The starting design is a 74-residue helical minibinder aimed at the flagellar biosynthesis regulator FlhF from Phyllobacteriaceae, or possibly one domain of that protein. At the outset, the modelling cannot say with any confidence where it sits on the target. All the structures and changes in binding described here come from computation, not from measurement.

The target sequence: MLNFAYLDALEDDQSSARDSERQIYQKALDLINEAECGEASIGARSEAIHFNIRMWSFFMEDLARPDNACAAEFKAGFISVGIFVLKRLQAMRNDPKLDFTAVKEINETILAGLGRENENLS

The starting design: MSAYEEFKEEVKRRLAENPEARERARSLLESGNFKGAARFVRRLIGDDDDSDSPEENPSYLLILIAVLIEIFLQ

Predicted starting complex, target first:
């Protein structure tokens, strides 16, 4: 039994938080890509929709906290985009003709911004 | 009122002054090319800024995407 979990406490907290956010967005994109793949499993679309709804809801709540240090313009823009994304994802649950194009483009834009700040790979 | 609302109104004003650009931005958004629409409009409204700086500010791009969604898709 382990009383101390191997959490981000083992690394620089801020660097670990960025990596965790990037991993969550990457997971959201991976689920979308799996749902669009020719061998998509039964329920892959619903799983991708559900994960993306939870992810966006979580990040919007976190950003709206009063102690969040992000600039007010960025918060407003992110929340506005998140409202659109959540509305689109809900519509996708009831309309199989709606695809992930909009959600995917927006997720990719955000992920690129997160990676740009840590762009030391090459 | 807020800086975000002021920016949104400025973008709306610049697009109203240029119907051809407005239609191009709409077309890009409707095809799902959100980054393309934002980059196009960024050039339109910040043309006198500086073009020697090739770097792209992701936060500014996201804010501009949000504004364009509000103008055209909501």
């Amino acid at each position: 039994m382990l009383n101390f979990a191997y959490l981000d406490a083992l690394e620089d907290d801020q660097s670990s938080a960025r990596d965790s956010e990037r991993q969550i967005y990457q997971k959201a994109l991976d689920l979308i890509n799996e749902a669009e793949c020719g061998e998509a499993s039964i329920g892959a679309r619903s799983e991708a929709i559900h994960f993306n709804i939870r992810m966006w809801s979580f990040f919007m709540e976190d950003l709206a906290r009063p102690d969040n240090a992000c600039a007010a313009e960025f918060k407003a823009g992110f929340i506005s985009v998140g409202i659109f994304v959540l509305k689109r994802l809900q519509a996708m649950r009831n309309d199989p003709k709606l695809d992930f194009t909009a959600v995917k483009e927006i997720n990719e834009t955000i992920l690129a911004g997160l990676g740009r700040e840590n762009e030391n790979l090459s | 009122m807020s800086a975000y609302e002021e920016f949104k109104e400025e973008v709306k004003r610049r697009l109203a002054e240029n119907p051809e650009a407005r239609e191009r931005a709409r077309s890009l958004l409707e095809s799902g090319n959100f980054k393309g629409a934002a980059r196009f409009v960024r050039r339109l409204i910040g043309d006198d800024d500086d073009s020697d700086s090739p770097e792209e500010n992701p936060s500014y791009l996201l804010i501009l995407i949000a504004v364009l969604i509000e103008i055209f898709l909501q």

Each variant is built on the best design so far, called the current lead, and compared with it.

## Variant 1: N33R

The first replacement, N33R, falls in the binder's loop just before helix 3. Since the starting design has no settled position, N33 has no known partner.

With N33R, predicted binding comes out stronger than for the starting design, and this variant becomes the current lead. The binder now takes up a defined position, with R33 brushing the target's E105. A long, positive side chain plausibly suits this acidic spot, though so light a contact may not be the whole explanation.

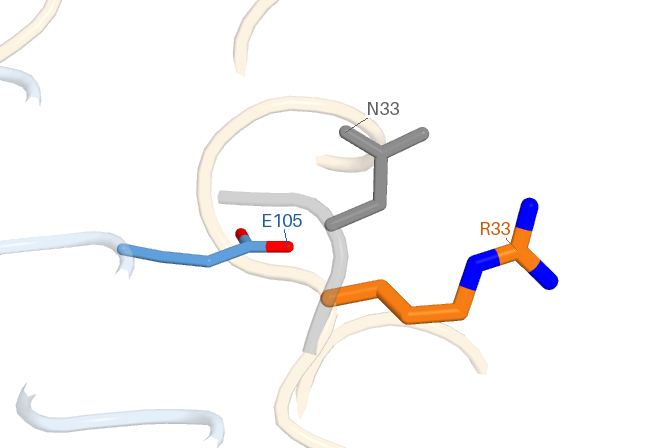
N33R beside the target's E105, with the old side chain in gray, the new one in orange and target residues in blue. Dashes in these pictures mark polar contacts in a single prediction; only those that persist from model to model count as bonds in the text.

## Variant 2: E56N+Q74R

E56, in the loop before helix 4, makes a backbone hydrogen bond with the target's R116. Q74, the binder's last residue, grazes the target's S80, I83 and F84.

Where E56N+Q74R is made, predicted affinity slips, and the lead stays as it is. The variant cannot be placed reliably. Removing a negative charge near R116 could hurt, as could adding a positive one beside hydrophobic residues, but the two effects cannot be separated.

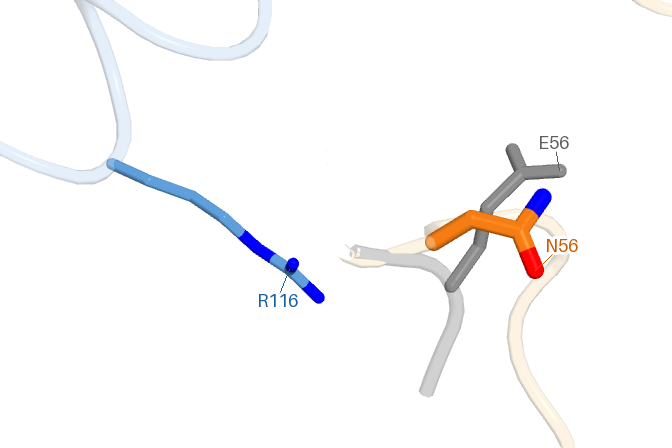
E56N, shown with the target's R116.

## Variant 3: S59A

S59 sits near the start of helix 4, in light contact with the target's F74. S59A removes its hydroxyl group.

The prediction for this replacement is unchanged binding relative to the current lead, so it is not kept. A59 does rest more fully against F74, as a nonpolar side chain might beside an aromatic ring, but the extra contact brings no evident benefit.

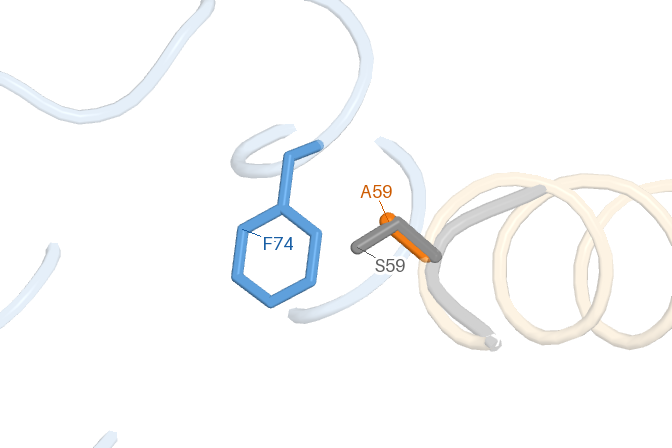
S59A next to the target's F74.

## Variant 4: E56D+P58L+E70Y

Three interface residues change together. E56 has its backbone hydrogen bond with the target's R116, P58 lies against A112, G113 and R116, and E70, farther along helix 4, touches and hydrogen-bonds to S80.

As a variant of the current lead, E56D+P58L+E70Y is predicted to be a much weaker binder, and it is dropped. No dependable binding position remains. Leucine may fit poorly where the compact proline sat, and tyrosine may disturb the bond to S80, but no single replacement can be blamed.

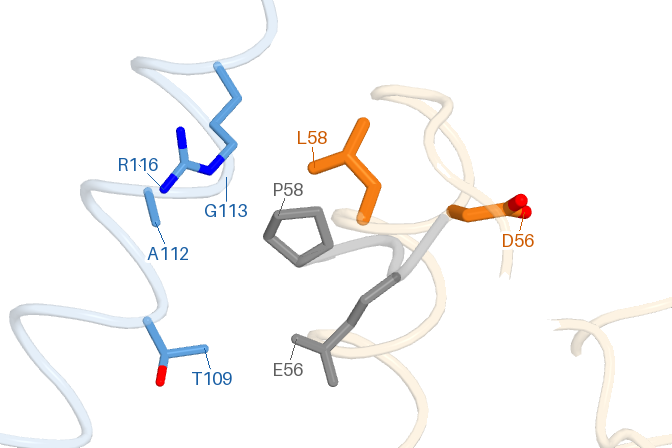
P58L and E56D with the target's T109, A112, G113 and R116.

## Variant 5: E30R

E30R reverses a charge in helix 2, at a position that has no lasting contact with the target.

In silico, E30R should raise affinity, and it joins N33R in the current lead. R30 makes no lasting contact either, and two contacts elsewhere disappear: the binder's E56 with the target's R116, and I63 with E73. The contacts therefore do not explain the gain. Both proteins are acidic overall, so reduced long-range repulsion is one possibility.

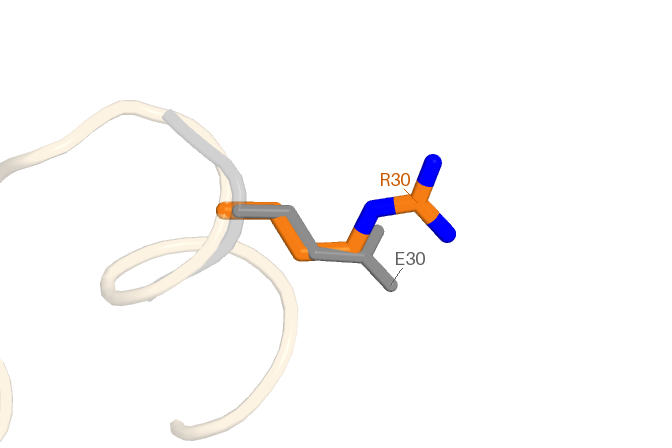
E30R, with no target residue near enough to be drawn.

## Variant 6: Y4F

Y4, in helix 1, leans on the target's E73, A76 and G77. Y4F keeps the ring and removes the hydroxyl.

With Y4F, computed binding comes out weaker than for the current lead, and the tyrosine stays for now. F4 touches the same three residues, and the binder's I63 even regains its contact with E73. Nothing in these contacts accounts for the loss.

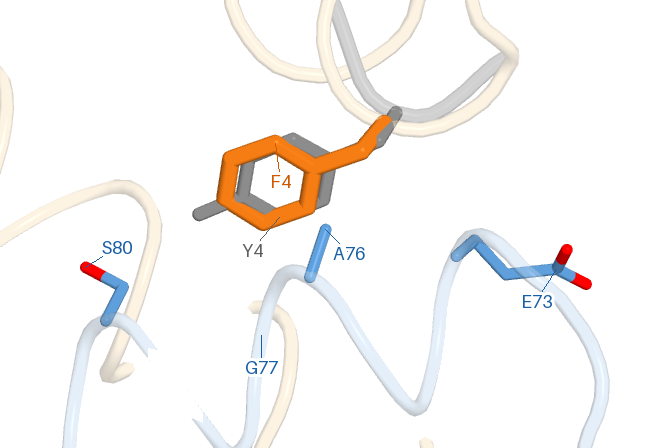
Y4F with the target's E73, A76, G77 and S80.

## Variant 7: N57Q

N57 is the loop residue immediately before helix 4 and has no persistent partner on the target. N57Q lengthens it by one carbon.

Where N57Q is made, modelled affinity falls steeply, so the lead keeps its asparagine. Q57 has no persistent partner either, and the binder actually gains contacts: A3 with the target's E73, S59 with F74, and the E56 backbone bond with R116. These offer no reason for the fall. Asparagine often caps the start of a helix, a job glutamine does poorly, so the cost may lie in the binder's own structure.

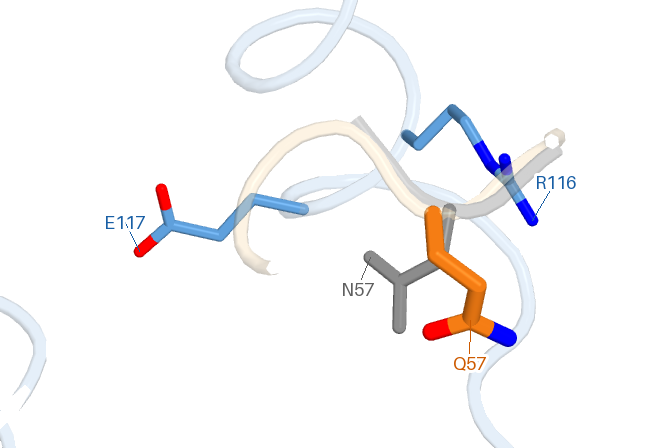
N57Q near the target's R116 and E117.

## Variant 8: I69F

I69, toward the end of helix 4, nestles against the target's V81 and F84. I69F puts an aromatic ring there.

This replacement is predicted to weaken binding greatly relative to the current lead, and it is discarded. The binder no longer settles in a definite place. Both side chains are hydrophobic, so shape is the likely problem: the larger, rigid ring may not fit where isoleucine does.

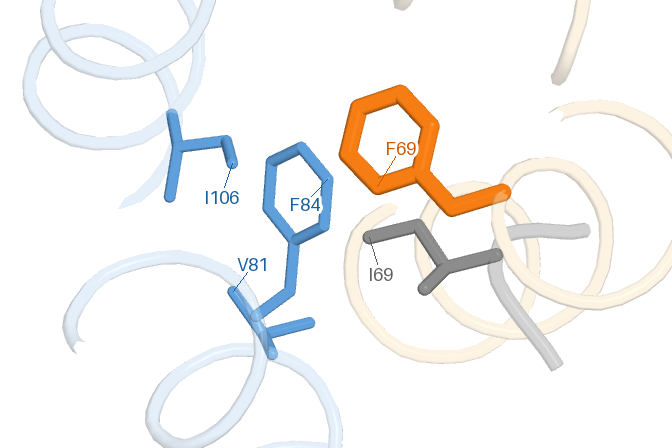
I69F with the target's V81, F84 and I106.

## Variant 9: G32L+E55D

G32, in the loop before helix 3, skims the target's T101, A102 and E105. E55, in the loop before helix 4, lies against the target's R116 and forms a salt bridge with it.

As a variant of the current lead, G32L+E55D is expected to bind far more weakly, and neither replacement is kept. Its position on the target is uncertain. Leucine could crowd the interface or strain a turn that needs glycine, while the shorter aspartate might not reach R116. Either or both could be responsible.

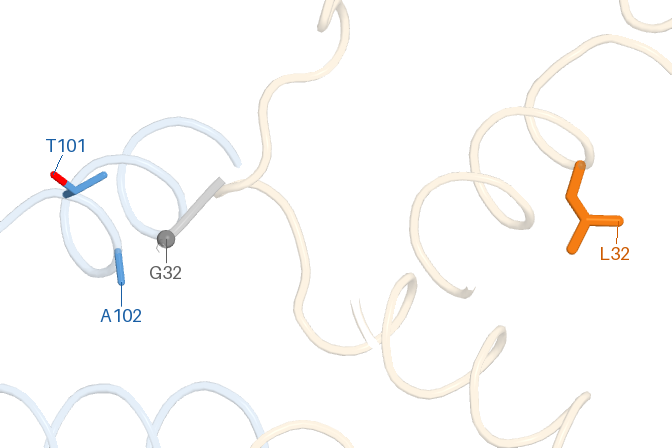
G32L overlaid on the earlier design's pose, with the target's T101 and A102.

## Variant 10: A66L

A66, in the middle of the binding face of helix 4, sits against the target's G77. A66L adds three carbons to its side chain.

In silico, A66L should lower affinity sharply, and the lead is unchanged. The modelling finds no convincing placement. Alanine facing glycine lets two helices approach very closely, and leucine probably pushes them apart.

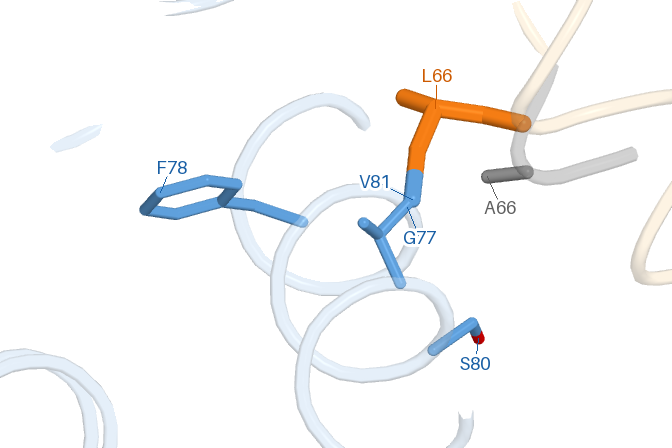
A66L with the target's G77, F78, S80 and V81.

## Variant 11: A66W

The same alanine, still facing the target's G77, now becomes tryptophan, a broad, flat aromatic residue.

With A66W, predicted binding comes out far weaker than for the current lead, so A66 stays. Again the binder has no well-defined position. Two large side chains of different shapes give the same result, which suggests there is simply little room over G77.

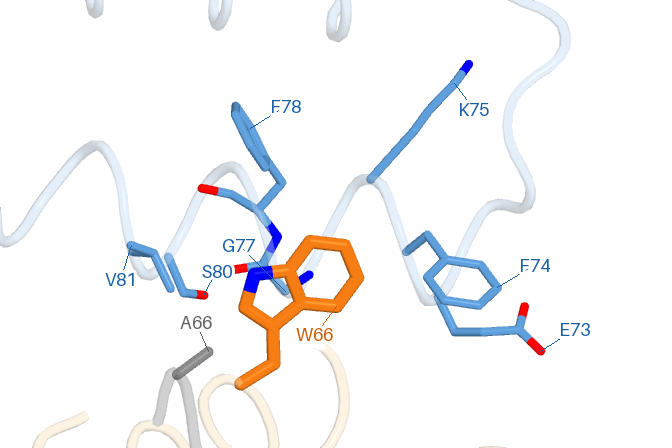
A66W with the target's E73, F74, K75, G77, F78, S80 and V81.

## Variant 12: R33K

In the current lead, R33 lightly touches the target's T101 and E105. R33K keeps the positive charge on a slightly shorter side chain.

Where R33K is made, computed affinity slips, and arginine is retained. K33 still grazes E105 but no longer reaches T101. The difference in contact is small and does not establish a cause.

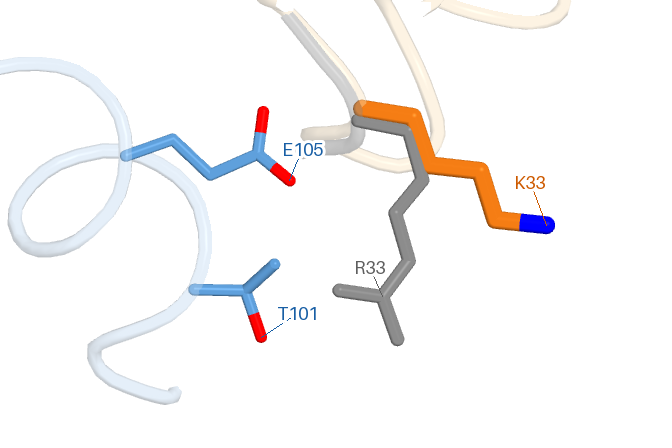
R33K with the target's T101 and E105.

## Variant 13: Y4F+F7L+S59A

This variant combines two earlier replacements with a new one. Y4 rests on the target's E73, A76 and G77. F7, also in helix 1, has no regular target contact, and S59 now just brushes the target's E117.

The prediction for Y4F+F7L+S59A is improved binding, and all three enter the current lead. F4 touches only G77, while L7 and A59 hold no stable contact, so the contacts give no clear reason for the gain. Alone, Y4F was predicted to be weaker and S59A, on an earlier lead, neutral. F7L may let helix 1 settle differently, but it is never tried alone, so the credit belongs to the combination.

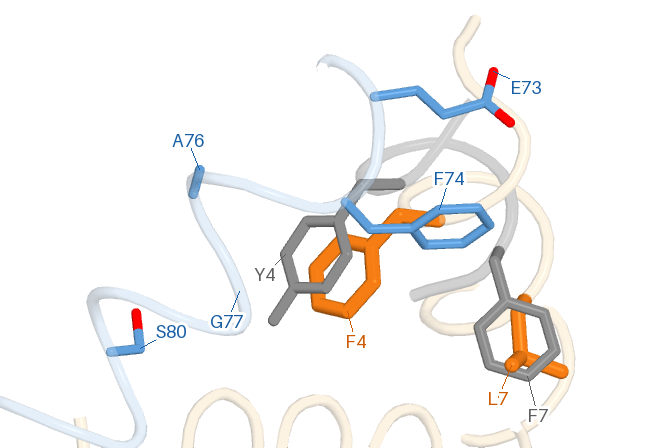
Y4F and F7L with the target's E73, F74, A76, G77 and S80.

## Variant 14: I65E

I65, on helix 4, presses against the target's I106 and T109. I65E swaps a hydrophobic side chain for a negatively charged one.

As a variant of the current lead, I65E is predicted to be a much poorer binder, and it is set aside. The complex loses its defined arrangement. Burying a charge against a largely nonpolar surface is costly, and the target's nearby E105 and E108 may add repulsion.

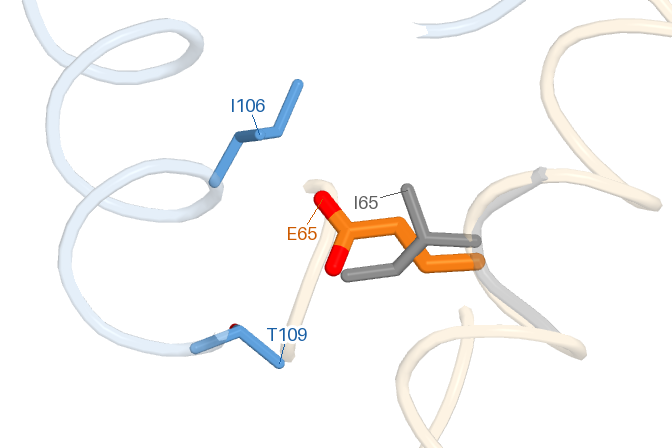
I65E superimposed on the earlier design's pose, with the target's I106 and T109.

## Variant 15: A3S+P58M

A3, in helix 1, lies against the target's F74. P58, at the start of helix 4, covers the target's A112 and G113.

In silico, A3S+P58M should lower affinity substantially, and the lead carries on without it. No trustworthy placement emerges. Serine brings a polar group to an aromatic surface, and methionine puts a long, flexible chain where a compact ring sat. Their separate contributions are unknown.

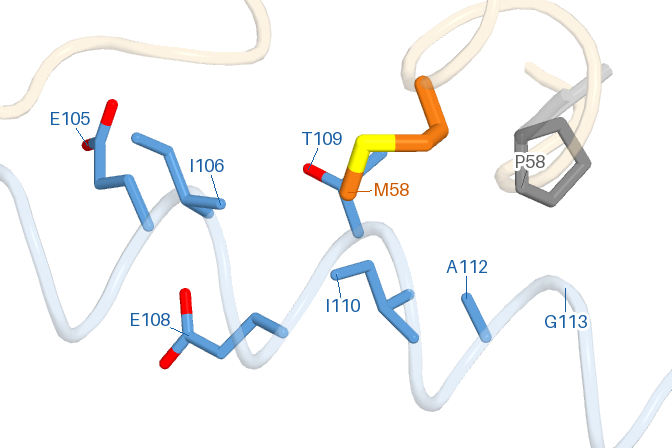
P58M laid over the earlier design's pose, with the target's E105, I106, E108, T109, I110, A112 and G113.

## Variant 16: L29A+D48E

L29 is in helix 2, and D48 is in the long acidic loop after helix 3. Neither keeps up any contact with the target.

With L29A+D48E, modelled binding comes out stronger, and the pair passes into the current lead. A29 and E48 make no consistent target contact either. Any benefit is presumably indirect, perhaps through the binder's own shape, and cannot be assigned to one of the two.

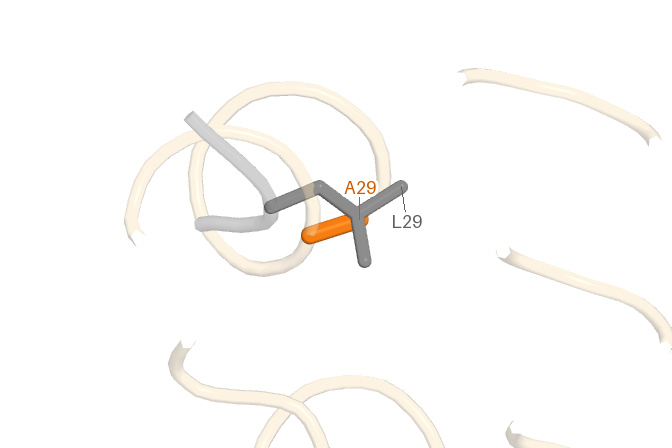
L29A, with no target residue within drawing range.

## Variant 17: P58I

P58 now changes alone, to isoleucine. In the current lead, its ring rests on the target's A112, G113 and R116.

Where P58I is made, predicted affinity drops sharply, and proline stays. The binder's position again becomes uncertain. This isolates a position that also changed in two much weaker combinations, to leucine and to methionine. All three substitutes are larger and lack the ring, so proline probably offers a close fit over G113, a well-ordered start to helix 4, or both.

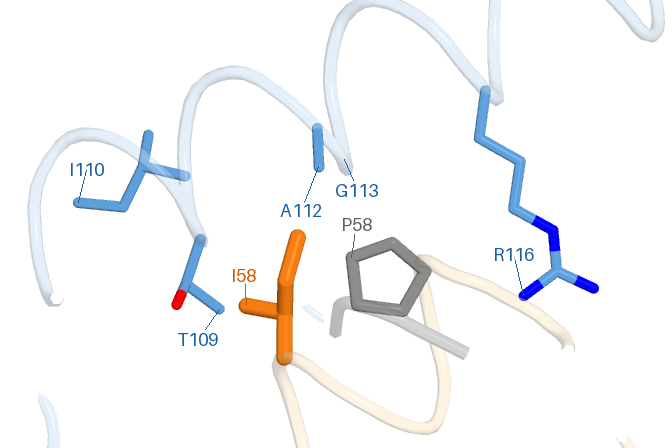
P58I placed on the earlier design's pose, with the target's T109, I110, A112, G113 and R116.

## Variant 18: R33K

R33K is tried again, on a lead that has since gained five replacements. Here R33 grazes only the target's E105.

This time the prediction is essentially unchanged binding, and the lead keeps R33. K33 lightly touches both T101 and E105. Taken with the earlier loss, this suggests that any advantage of arginine over lysine depends on the rest of the design.

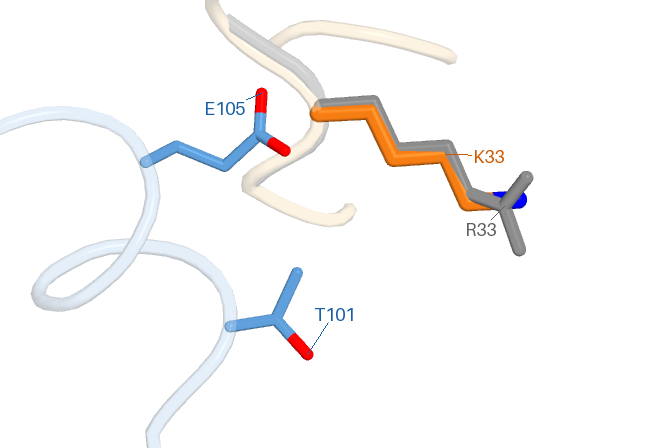
R33K alongside the target's T101 and E105.

## The final design and what the target wants

The best design overall is variant 16, which carries Y4F+F7L+L29A+E30R+N33R+D48E+S59A. It is predicted to bind far better than the starting design, and its interface is modelled with confidence.

The final sequence: MSAFEELKEEVKRRLAENPEARERARSLARSGRFKGAARFVRRLIGDEDDSDSPEENPAYLLILIAVLIEIFLQ

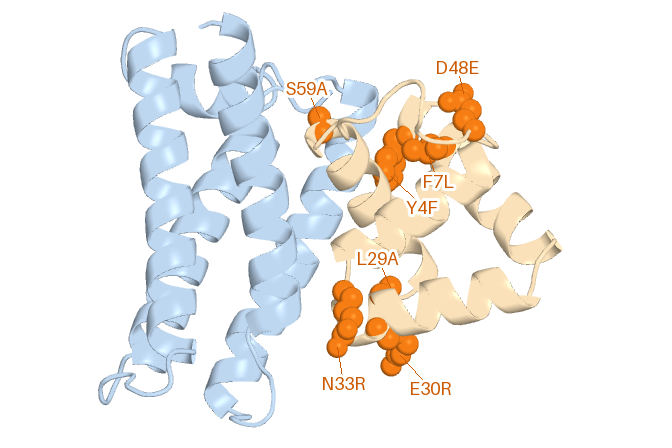
The whole final complex, with the target in pale blue, the binder in pale orange and side chains that differ from the start as orange spheres.

The site spans two helical stretches of the target, roughly E73 to F84 and T101 to E119, and the binder's helix 4 carries most of the interface. The predictions favor proline at binder position 58, over the target's A112 and G113, and a small alanine at 66, over G77. They favor isoleucine at 65, against T109, and at 69, against V81 and F84. The binder's L61, L62 and I63 extend this hydrophobic face across the target's F74, F78, T109 and I110, though they were never varied.

Around that core, the binder's A3 and F4 cover the target's F74 and G77, while F34 and L73 meet F84. Polar contacts lie at the edges: the binder's E70 hydrogen-bonds to S80, and K35 makes a backbone hydrogen bond with E105 and a salt bridge with E108. None of these is tested alone except position 4, where the result depends on accompanying replacements. The predictions also favor a positive residue at binder position 33, near E105, arginine at 30 and asparagine at 57. The binder's E55 ends up near the like-charged E119 of the target, a possible weak spot.

The predictions argue against extra bulk at binder positions 58, 66 and 69, a negative charge at 65, and glutamine at 57. What they favor is a snug, mostly nonpolar helix face, with compact side chains opposite the target's two glycines. Several gains come from replacements with little or no target contact, so the rest of the binder deserves attention too.